# Side-chain changes in a minibinder against 16S rRNA aminocarboxypropyltransferase

The surface this 89-residue minibinder covered on 16S rRNA aminocarboxypropyltransferase centred on a helical stretch with exposed hydrophobic side chains, bordered by polar and charged groups. All structures and binding outcomes here were computed, not measured.

Target sequence: MIFHYMSIEIRILCFDQDDPKKCTAKRMERFGLSRNYSSLRTLPLQGIALDPFSERVLSHNDSILAEVGGIVGVDCSWNMAEVTFSKLKLMGLEPRRLPDVIPANPVNSGKIGKLTTAEAIASALMLCHQKEQAAEIMSIFKWGPAFLEMNSSIWK

Starting binder: NNAGMTPEEIKRNRKRLIDTIDYLYKRVKSKRLKLILKKLRAHVKNDPDVDFYTAVLVLKRIEKASGVKASDEGRAVMREIELKHAAAQ

Folding the sequences together gives this model.
């Protein structure tokens, strides 16, 4: 059985679609690599939310849950972040925090904890054994392949 | 760890979860969901790091996606594991 055969549903909750900082989320949607949502009302409330406030770190134990329920990235201002993640948890998404991954994007390269939405989702996919799907996402960014390589010890 | 479970409870609940997975596998029609159930079965049977609560979450999502419910005994073990998880929080 070939586990990479089953791609994971990628959803991005993105409140301000005109924000230039949301470039990677918009690019992912344009390439058909995610489905983006502008409100909680329309977001399917199942699977894993990538939540920086979560006490529980995403691990390989979550891979099957991600396969059946999907992964939700959240792209919102820091002012709204804590409230948004609290709402998602109350509505039934399973929160997980990423391990300390080193970004490769040109704004924050080398600064732990400053991931783009695309880097966050690719990291989650790597941890959930979806390396081909993660590579597909990273391939639409010039820095993307470097991101996966420089963090290779984390994906084990 | 499977929070608050003795080795005997872990052994018993592993068997009950495998029986639940097998029950659903026989009844779910989706090829995709059958493959997910097969992966879950292998994890529950063979992986010492498997988290039974996460396994229950997968099973509940499969019930919702397929419209097929676990057996009465399967739903009982799922509820017991959820309650132990909640008590450990």
């Amino acid at each position: 059985m070939i586990f990479h055969y089953m791609s994971i549903e990628i959803r991005i909750l993105c409140f301000d679609q005109d924000d230039p900082k949301k470039c990677t989320a918009k690019r992912m949607e344009r390439f058909g690599l995610s489905r983006n949502y502008s409100s909680l009302r329309t977001l399917p409330l199942q699977g894993i939310a990538l939540d920086p406030f979560s006490e529980r770190v995403l691990s390989h134990n979550d891979s099957i849950l991600a396969e059946v329920g999907g992964i939700v990235g959240v792209d919102c201002s820091w002012n709204m972040a804590e409230v948004t993640f609290s709402k998602l948890k109350l509505m039934g998404l399973e929160p997980r925090r990423l391990p300390d991954v080193i970004p490769a994007n040109p704004v924050n390269s080398g600064k732990i904890g400053k991931l783009t939405t695309a880097e966050a989702i690719a990291s989650a996919l790597m941890l959930c054994h979806q390396k081909e799907q993660a590579a597909e996402i990273m391939s639409i960014f010039k820095w993307g392949p470097a991101f996966l390589e420089m963090n290779s010890s984390i994906w084990k | 760890n499977n929070a608050g479970m003795t080795p005997e409870e872990i052994k018993r609940n592993r068997k009950r979860l495998i029986d639940t997975i097998d029950y659903l596998y026989k009844r779910v029609k989706s090829k995709r969901l059958k493959l997910i159930l097969k992966k879950l079965r292998a994890h529950v049977k063979n992986d010492p790091d498997v988290d039974f609560y996460t396994a229950v979450l997968v099973l509940k999502r499969i019930e919702k996606a397929s419209g097929v419910k676990a057996s009465d005994e399967g739903r009982a073990v799922m509820r017991e594991i959820e309650l132990k998880h909640a008590a450990a929080q």

Binder helices 2 and 3 laid Ile36, Leu40, Leu57 and Val58 over the target's Ile64, Leu65 and Val68. Binder Lys39 and Asp51 formed salt bridges with target Glu67 and Arg56, respectively. Each mutant was built on, and compared with, the best design so far, called the baseline.

## 1. Isoleucine 62 to asparagine

With isoleucine 62 changed to asparagine, binding was expected to fall far below the baseline. This helix 3 residue had only grazed target Val68, yet the mutant could not be placed reliably on the target. The contacts did not explain that, though a polar amide may have disturbed the binder's own packing.

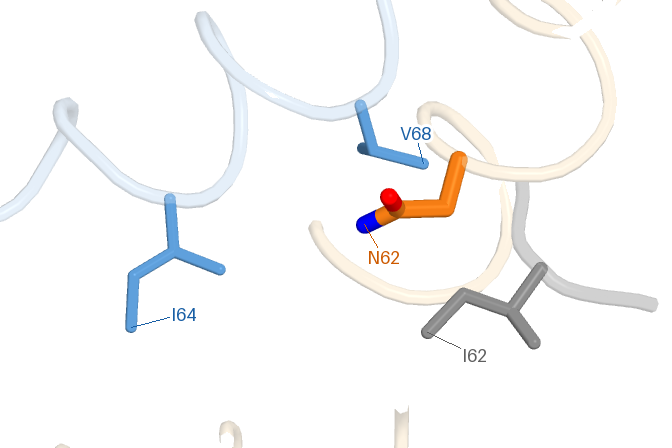
Isoleucine 62 (gray) to asparagine (orange), overlaid on the earlier pose, with target Ile64 and Val68 (blue). Only one of the repeated predictions is pictured each time, with dashes for its possible hydrogen bonds; only those that persist from model to model count as bonds in the text.

## 2. Lysine 39 to isoleucine, valine 58 to tryptophan

Predicted binding deteriorated sharply with this pair, and no dependable pose emerged. Binder Lys39 had touched target Phe3 and paired with Glu67, while binder Val58 had sat against target Ile64, Leu65 and Val68. Losing the charge, crowding the hydrophobic patch with an indole ring, or both could have been responsible.

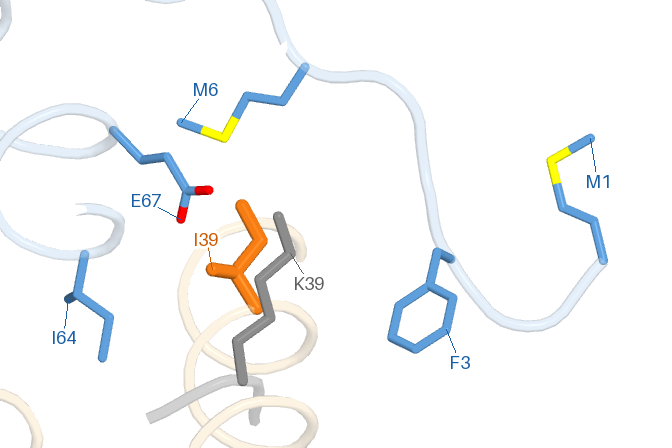
Lysine 39 to isoleucine, with target Met1, Phe3, Met6, Ile64 and Glu67.

## 3. Arginine 61 to tyrosine

The tyrosine mutant had higher predicted affinity and became the baseline. On helix 3, Arg61 had lain against target Gln46 and Val68 and hydrogen-bonded to the Gly92 backbone. Tyrosine kept the first two contacts, added target Gly47, Leu65 and Gly69, and bonded to the Gly47 backbone instead. Binder Tyr53 also gained a hydrogen bond to target Glu94. The ring plausibly covered this uncharged surface better than arginine had.

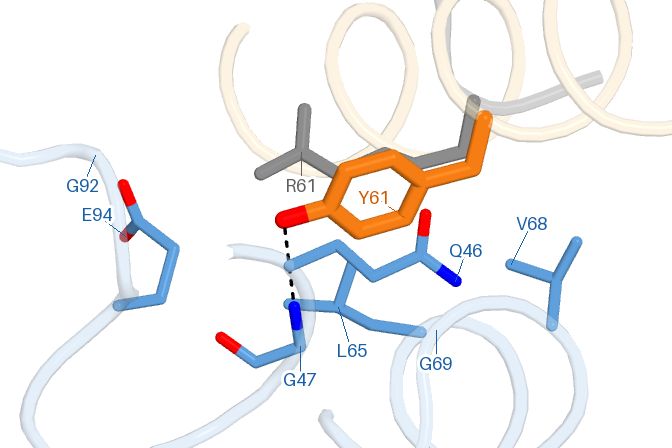
Arginine 61 to tyrosine, with target Gln46, Gly47, Leu65, Val68 and Gly69.

## 4. Histidine 43 to serine, threonine 54 to valine

As far as modelled binding went, these changes were beneficial, and both were carried forward. On helix 2, serine gave up most of histidine's contact with target Ile64. On helix 3, valine lost threonine's hydrogen bond to target Arg56 but stayed against Leu65. A methyl in place of a hydroxyl may have suited that leucine, although this mutant alone could not separate the two changes.

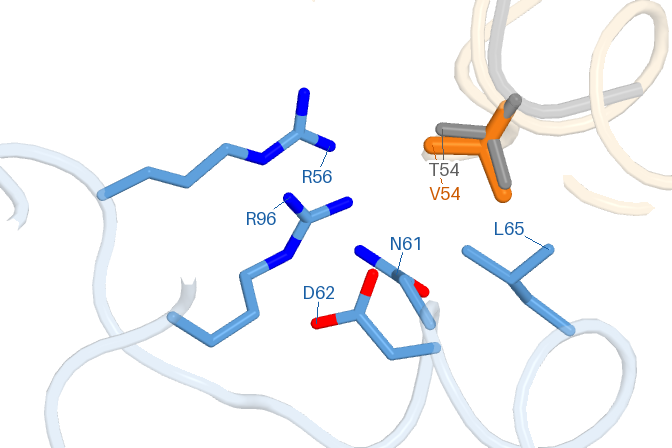
Threonine 54 to valine, with target Arg56, Asn61, Asp62, Leu65 and Arg96.

## 5. Tyrosine 61 to threonine, isoleucine 62 to valine, alanine 65 to glutamine

This helix 3 triple was a keeper, predicted to bind better, and became the baseline. Thr61 retained only target Val68 among tyrosine's partners, and Val62 still just brushed that residue. Where alanine had made no lasting contact, Gln65 hydrogen-bonded to target Gln46 and the Val68 backbone.

Elsewhere, binder Arg32 gained a bond to that same backbone, binder Lys39 settled against target Glu67, and the binder's Asp49 backbone bonded to target Asn61. Binder Tyr53 lost its bond to target Glu94. The new polar contacts may have outweighed the missing ring, but no single change could be credited.

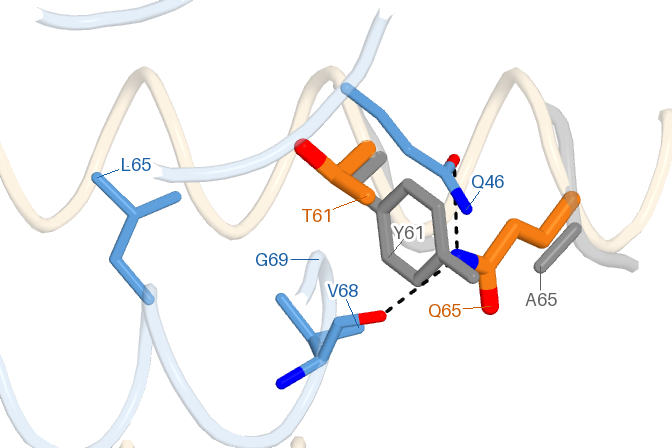
Tyrosine 61 to threonine and alanine 65 to glutamine, with target Gln46, Leu65, Val68 and Gly69.

## 6. Leucine 33 to tyrosine, isoleucine 36 to glutamate

Once these helix 2 changes were made, expected binding dropped steeply, leaving no trustworthy pose. Leu33 had hardly reached target Val68, whereas Ile36 had rested on both Glu67 and Val68 of the target. Glutamate there would have put a negative charge beside an acid and a hydrophobic side chain, a likely penalty, though the tyrosine may have contributed.

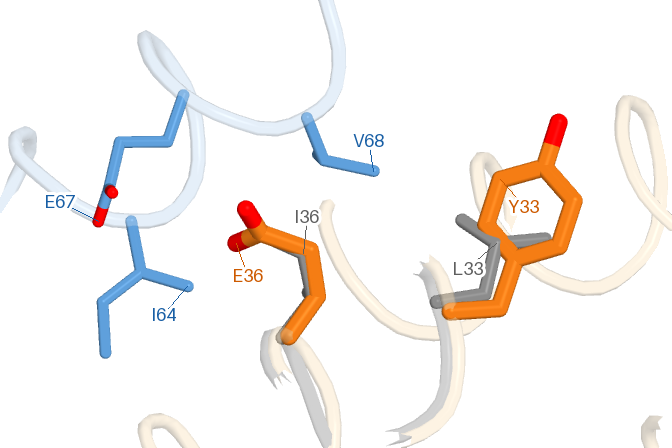
Isoleucine 36 to glutamate and leucine 33 to tyrosine, overlaid on the earlier pose, with target Ile64, Glu67 and Val68.

## 7. Aspartate 49 to alanine

Predicted binding held steady with alanine at this loop position, so the baseline stayed. The backbone hydrogen bond to target Asn61 disappeared, as did binder Leu40's contact with target Ile64. Neither seemed essential.

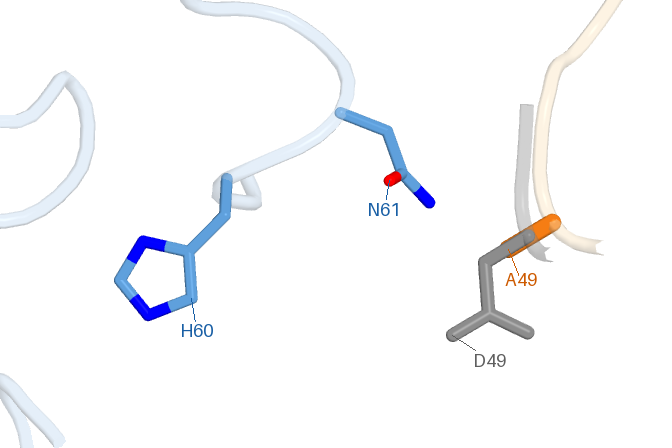
Aspartate 49 to alanine, with target His60 and Asn61.

## 8. Serine 43 to histidine, valine 50 to alanine, lysine 84 to histidine

Computed affinity was similar for this triple, which was not kept. Binder His43 lay against target Asn61 and Ile64 and hydrogen-bonded to the former. Loop position 50 still only skimmed target Asn61, and position 84 on helix 4 made no stable contact. New bonds from binder Asp47 to target His60, and from the binder's Asp51 backbone to target Asn61, brought no net benefit.

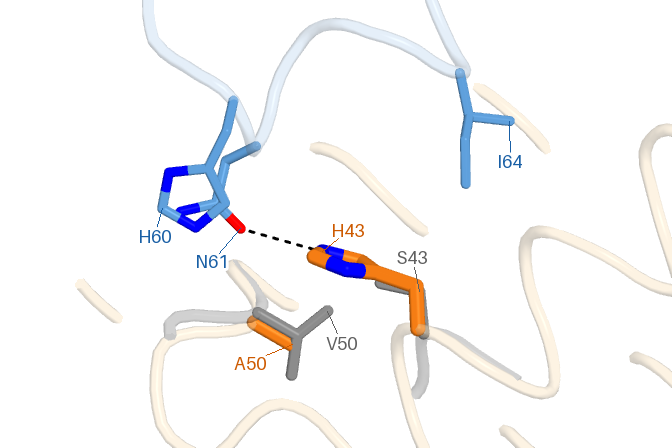
Serine 43 to histidine and valine 50 to alanine, with target His60, Asn61 and Ile64.

## 9. Leucine 33 to isoleucine, valine 58 to asparagine, lysine 64 to methionine

For predicted binding, this combination was strongly detrimental, and its placement was uncertain. Binder Leu33 had been marginal to the interface, but Val58 had covered target Ile64 and Leu65, and binder Lys64 had bonded to the target's Leu45 backbone. Burying asparagine against hydrocarbon was probably costly, and methionine could not donate lysine's hydrogen bond. Their shares remained unresolved.

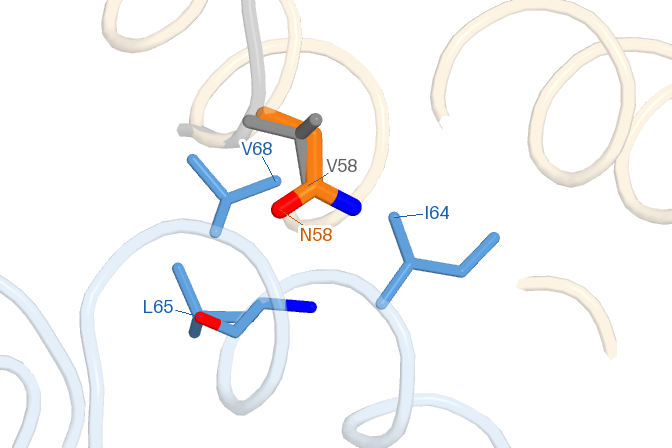
Valine 58 to asparagine, with target Ile64, Leu65 and Val68.

## 10. Leucine 33 to glutamine

The glutamine mutant offered no predicted gain or loss and was set aside. The faint contact with target Val68 vanished, and binder Arg32 traded a backbone hydrogen bond at target Val68 for one at Ser7. This tolerance suggested, without proving it, that the changes at other positions had done the damage in mutants 6 and 9.

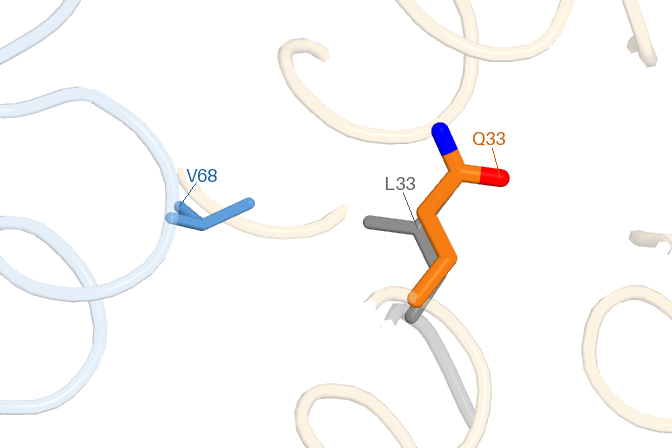
Leucine 33 to glutamine, with target Val68.

## 11. Asparagine 13 to leucine, serine 43 to histidine, aspartate 49 to glutamate

With these three changes, binding was expected to stay level, and the baseline stood. Position 13 on helix 1 had no persistent target contact either way. Binder His43 leaned on target Ile64, while binder Glu49 lacked aspartate's backbone bond to target Asn61. These effects were apparently small or offsetting.

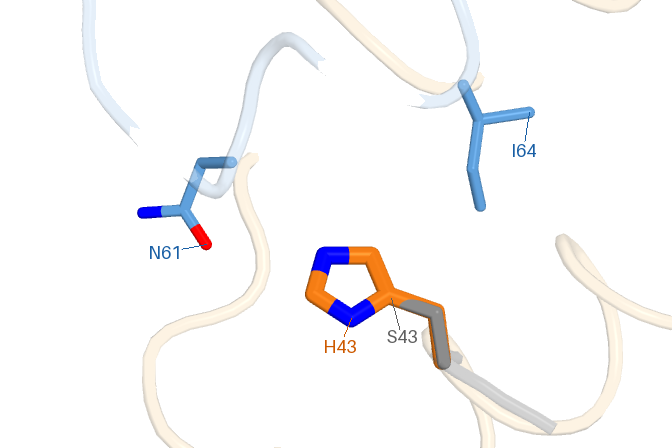
Serine 43 to histidine, with target Asn61 and Ile64.

## 12. Serine 43 to histidine

Modelled binding held steady with histidine alone, so serine stayed. Histidine contacted target Ile64, and both it and the binder's Asp51 backbone hydrogen-bonded to target Asn61. Such bonds may merely have replaced bonds to water. The neutral reversal pointed to valine 54 as the likelier contributor in mutant 4, albeit in a different background.

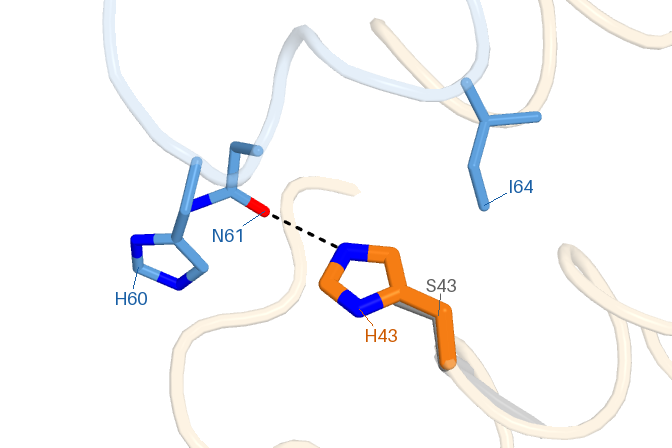
Serine 43 to histidine, with target His60, Asn61 and Ile64.

## 13. Lysine 39 to tryptophan, valine 58 to methionine, histidine 85 to tyrosine

Predicted affinity was far lower for this triple, with no convincing bound arrangement. Binder Lys39 had lain along target Ile64 and Glu67, forming a salt bridge that tryptophan could not replace. Methionine may have been too long for valine's place against target Ile64 and Leu65. His85 on helix 4 had scarcely met target Arg56, making it a less likely cause.

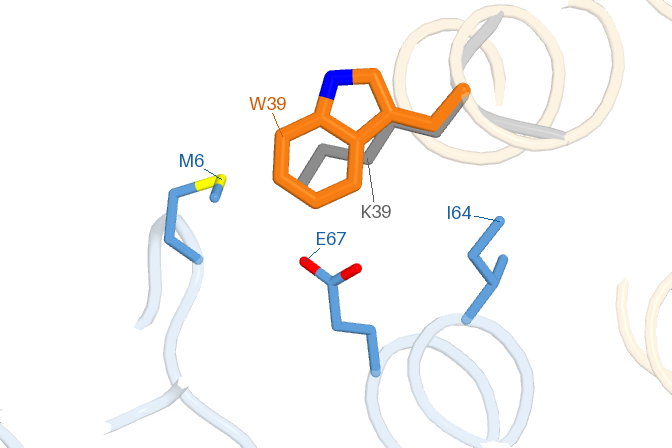
Lysine 39 to tryptophan, overlaid on the earlier pose, with target Met6, Ile64 and Glu67.

## 14. Asparagine 1 to aspartate, aspartate 47 to isoleucine, leucine 57 to isoleucine

As far as computed binding went, these changes were neutral and were not retained. Binder positions 1 and 47 lost only glancing contacts around target Asn61. On helix 3, Ile57 preserved leucine's packing against target Leu65 and Glu94, consistent with their similar size. Binder Tyr53 gained packing and a hydrogen bond with target Glu94, while binder Leu40 lost its packing and Asp49 its backbone bond.

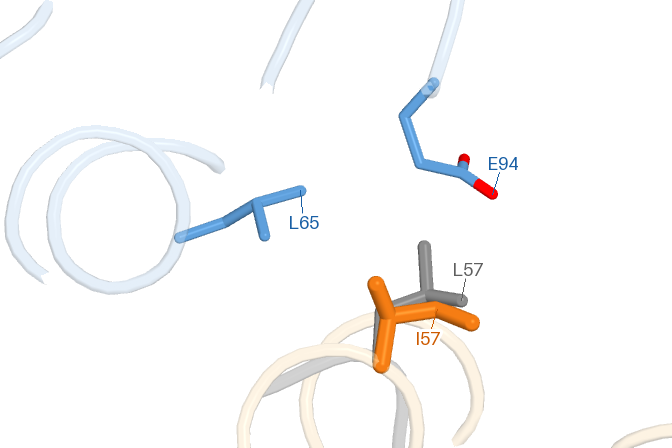
Leucine 57 to isoleucine, with target Leu65 and Glu94.

## 15. Aspartate 51 to glutamine, tyrosine 53 to arginine

This pair gave neither gain nor loss in predicted binding, leaving the baseline unchanged. Binder Gln51 replaced the salt bridge to target Arg56 with a hydrogen bond. Binder Arg53, where tyrosine had made little contact, paired with target Glu94 but also approached the positive Arg56, so attraction and repulsion may have cancelled. Binder Lys39's packing against target Glu67 and binder Asp49's backbone bond were also lost.

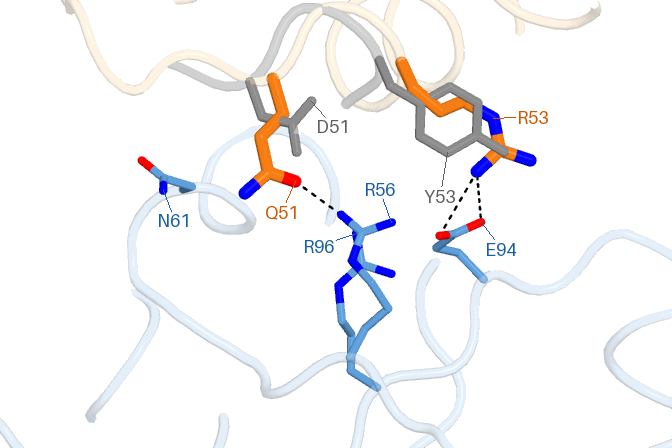
Tyrosine 53 to arginine and aspartate 51 to glutamine, with target Arg56, Asn61, Glu94 and Arg96.

## What the predictions favored

The best design was mutant 5, predicted to bind far better than the start, with a confidently modelled interface. It carried Ser43, Val54, Thr61, Val62 and Gln65.

Final binder: NNAGMTPEEIKRNRKRLIDTIDYLYKRVKSKRLKLILKKLRASVKNDPDVDFYVAVLVLKTVEKQSGVKASDEGRAVMREIELKHAAAQ

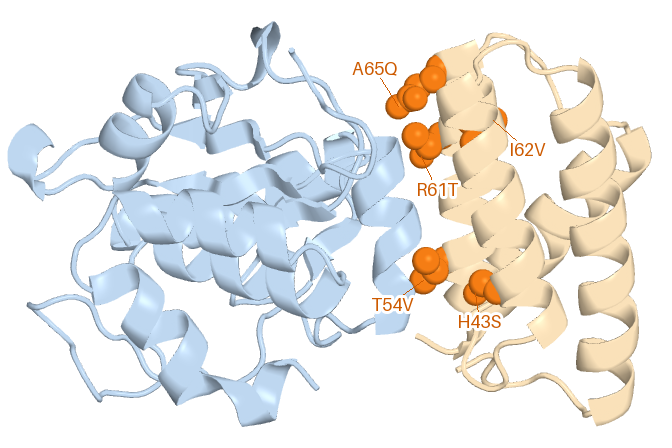
The final complex, with the target pale blue, the binder pale orange and side chains differing from the start as orange spheres.

The predictions favored aliphatic side chains at binder positions 36, 54, 57 and 58, covering target Ile64, Leu65 and Val68, with a nonpolar residue at binder position 62. At binder position 61, tyrosine outperformed arginine, and threonine served alongside Val62 and Gln65. Around that centre, the preferred design paired Lys39 with target Glu67 and offered hydrogen-bond donors at 32, 64 and 65 to the target's backbone.

Binder positions 33, 43, 47, 49, 51 and 53 accepted some variation, and extra bonds near target His60 and Asn61 earned no predicted advantage. The clearest thing to avoid was asparagine at binder position 62. Larger or polar residues at 58, an acid at 36 and hydrophobic replacements for Lys39 also looked unfavorable, though each was seen only in combination with other changes.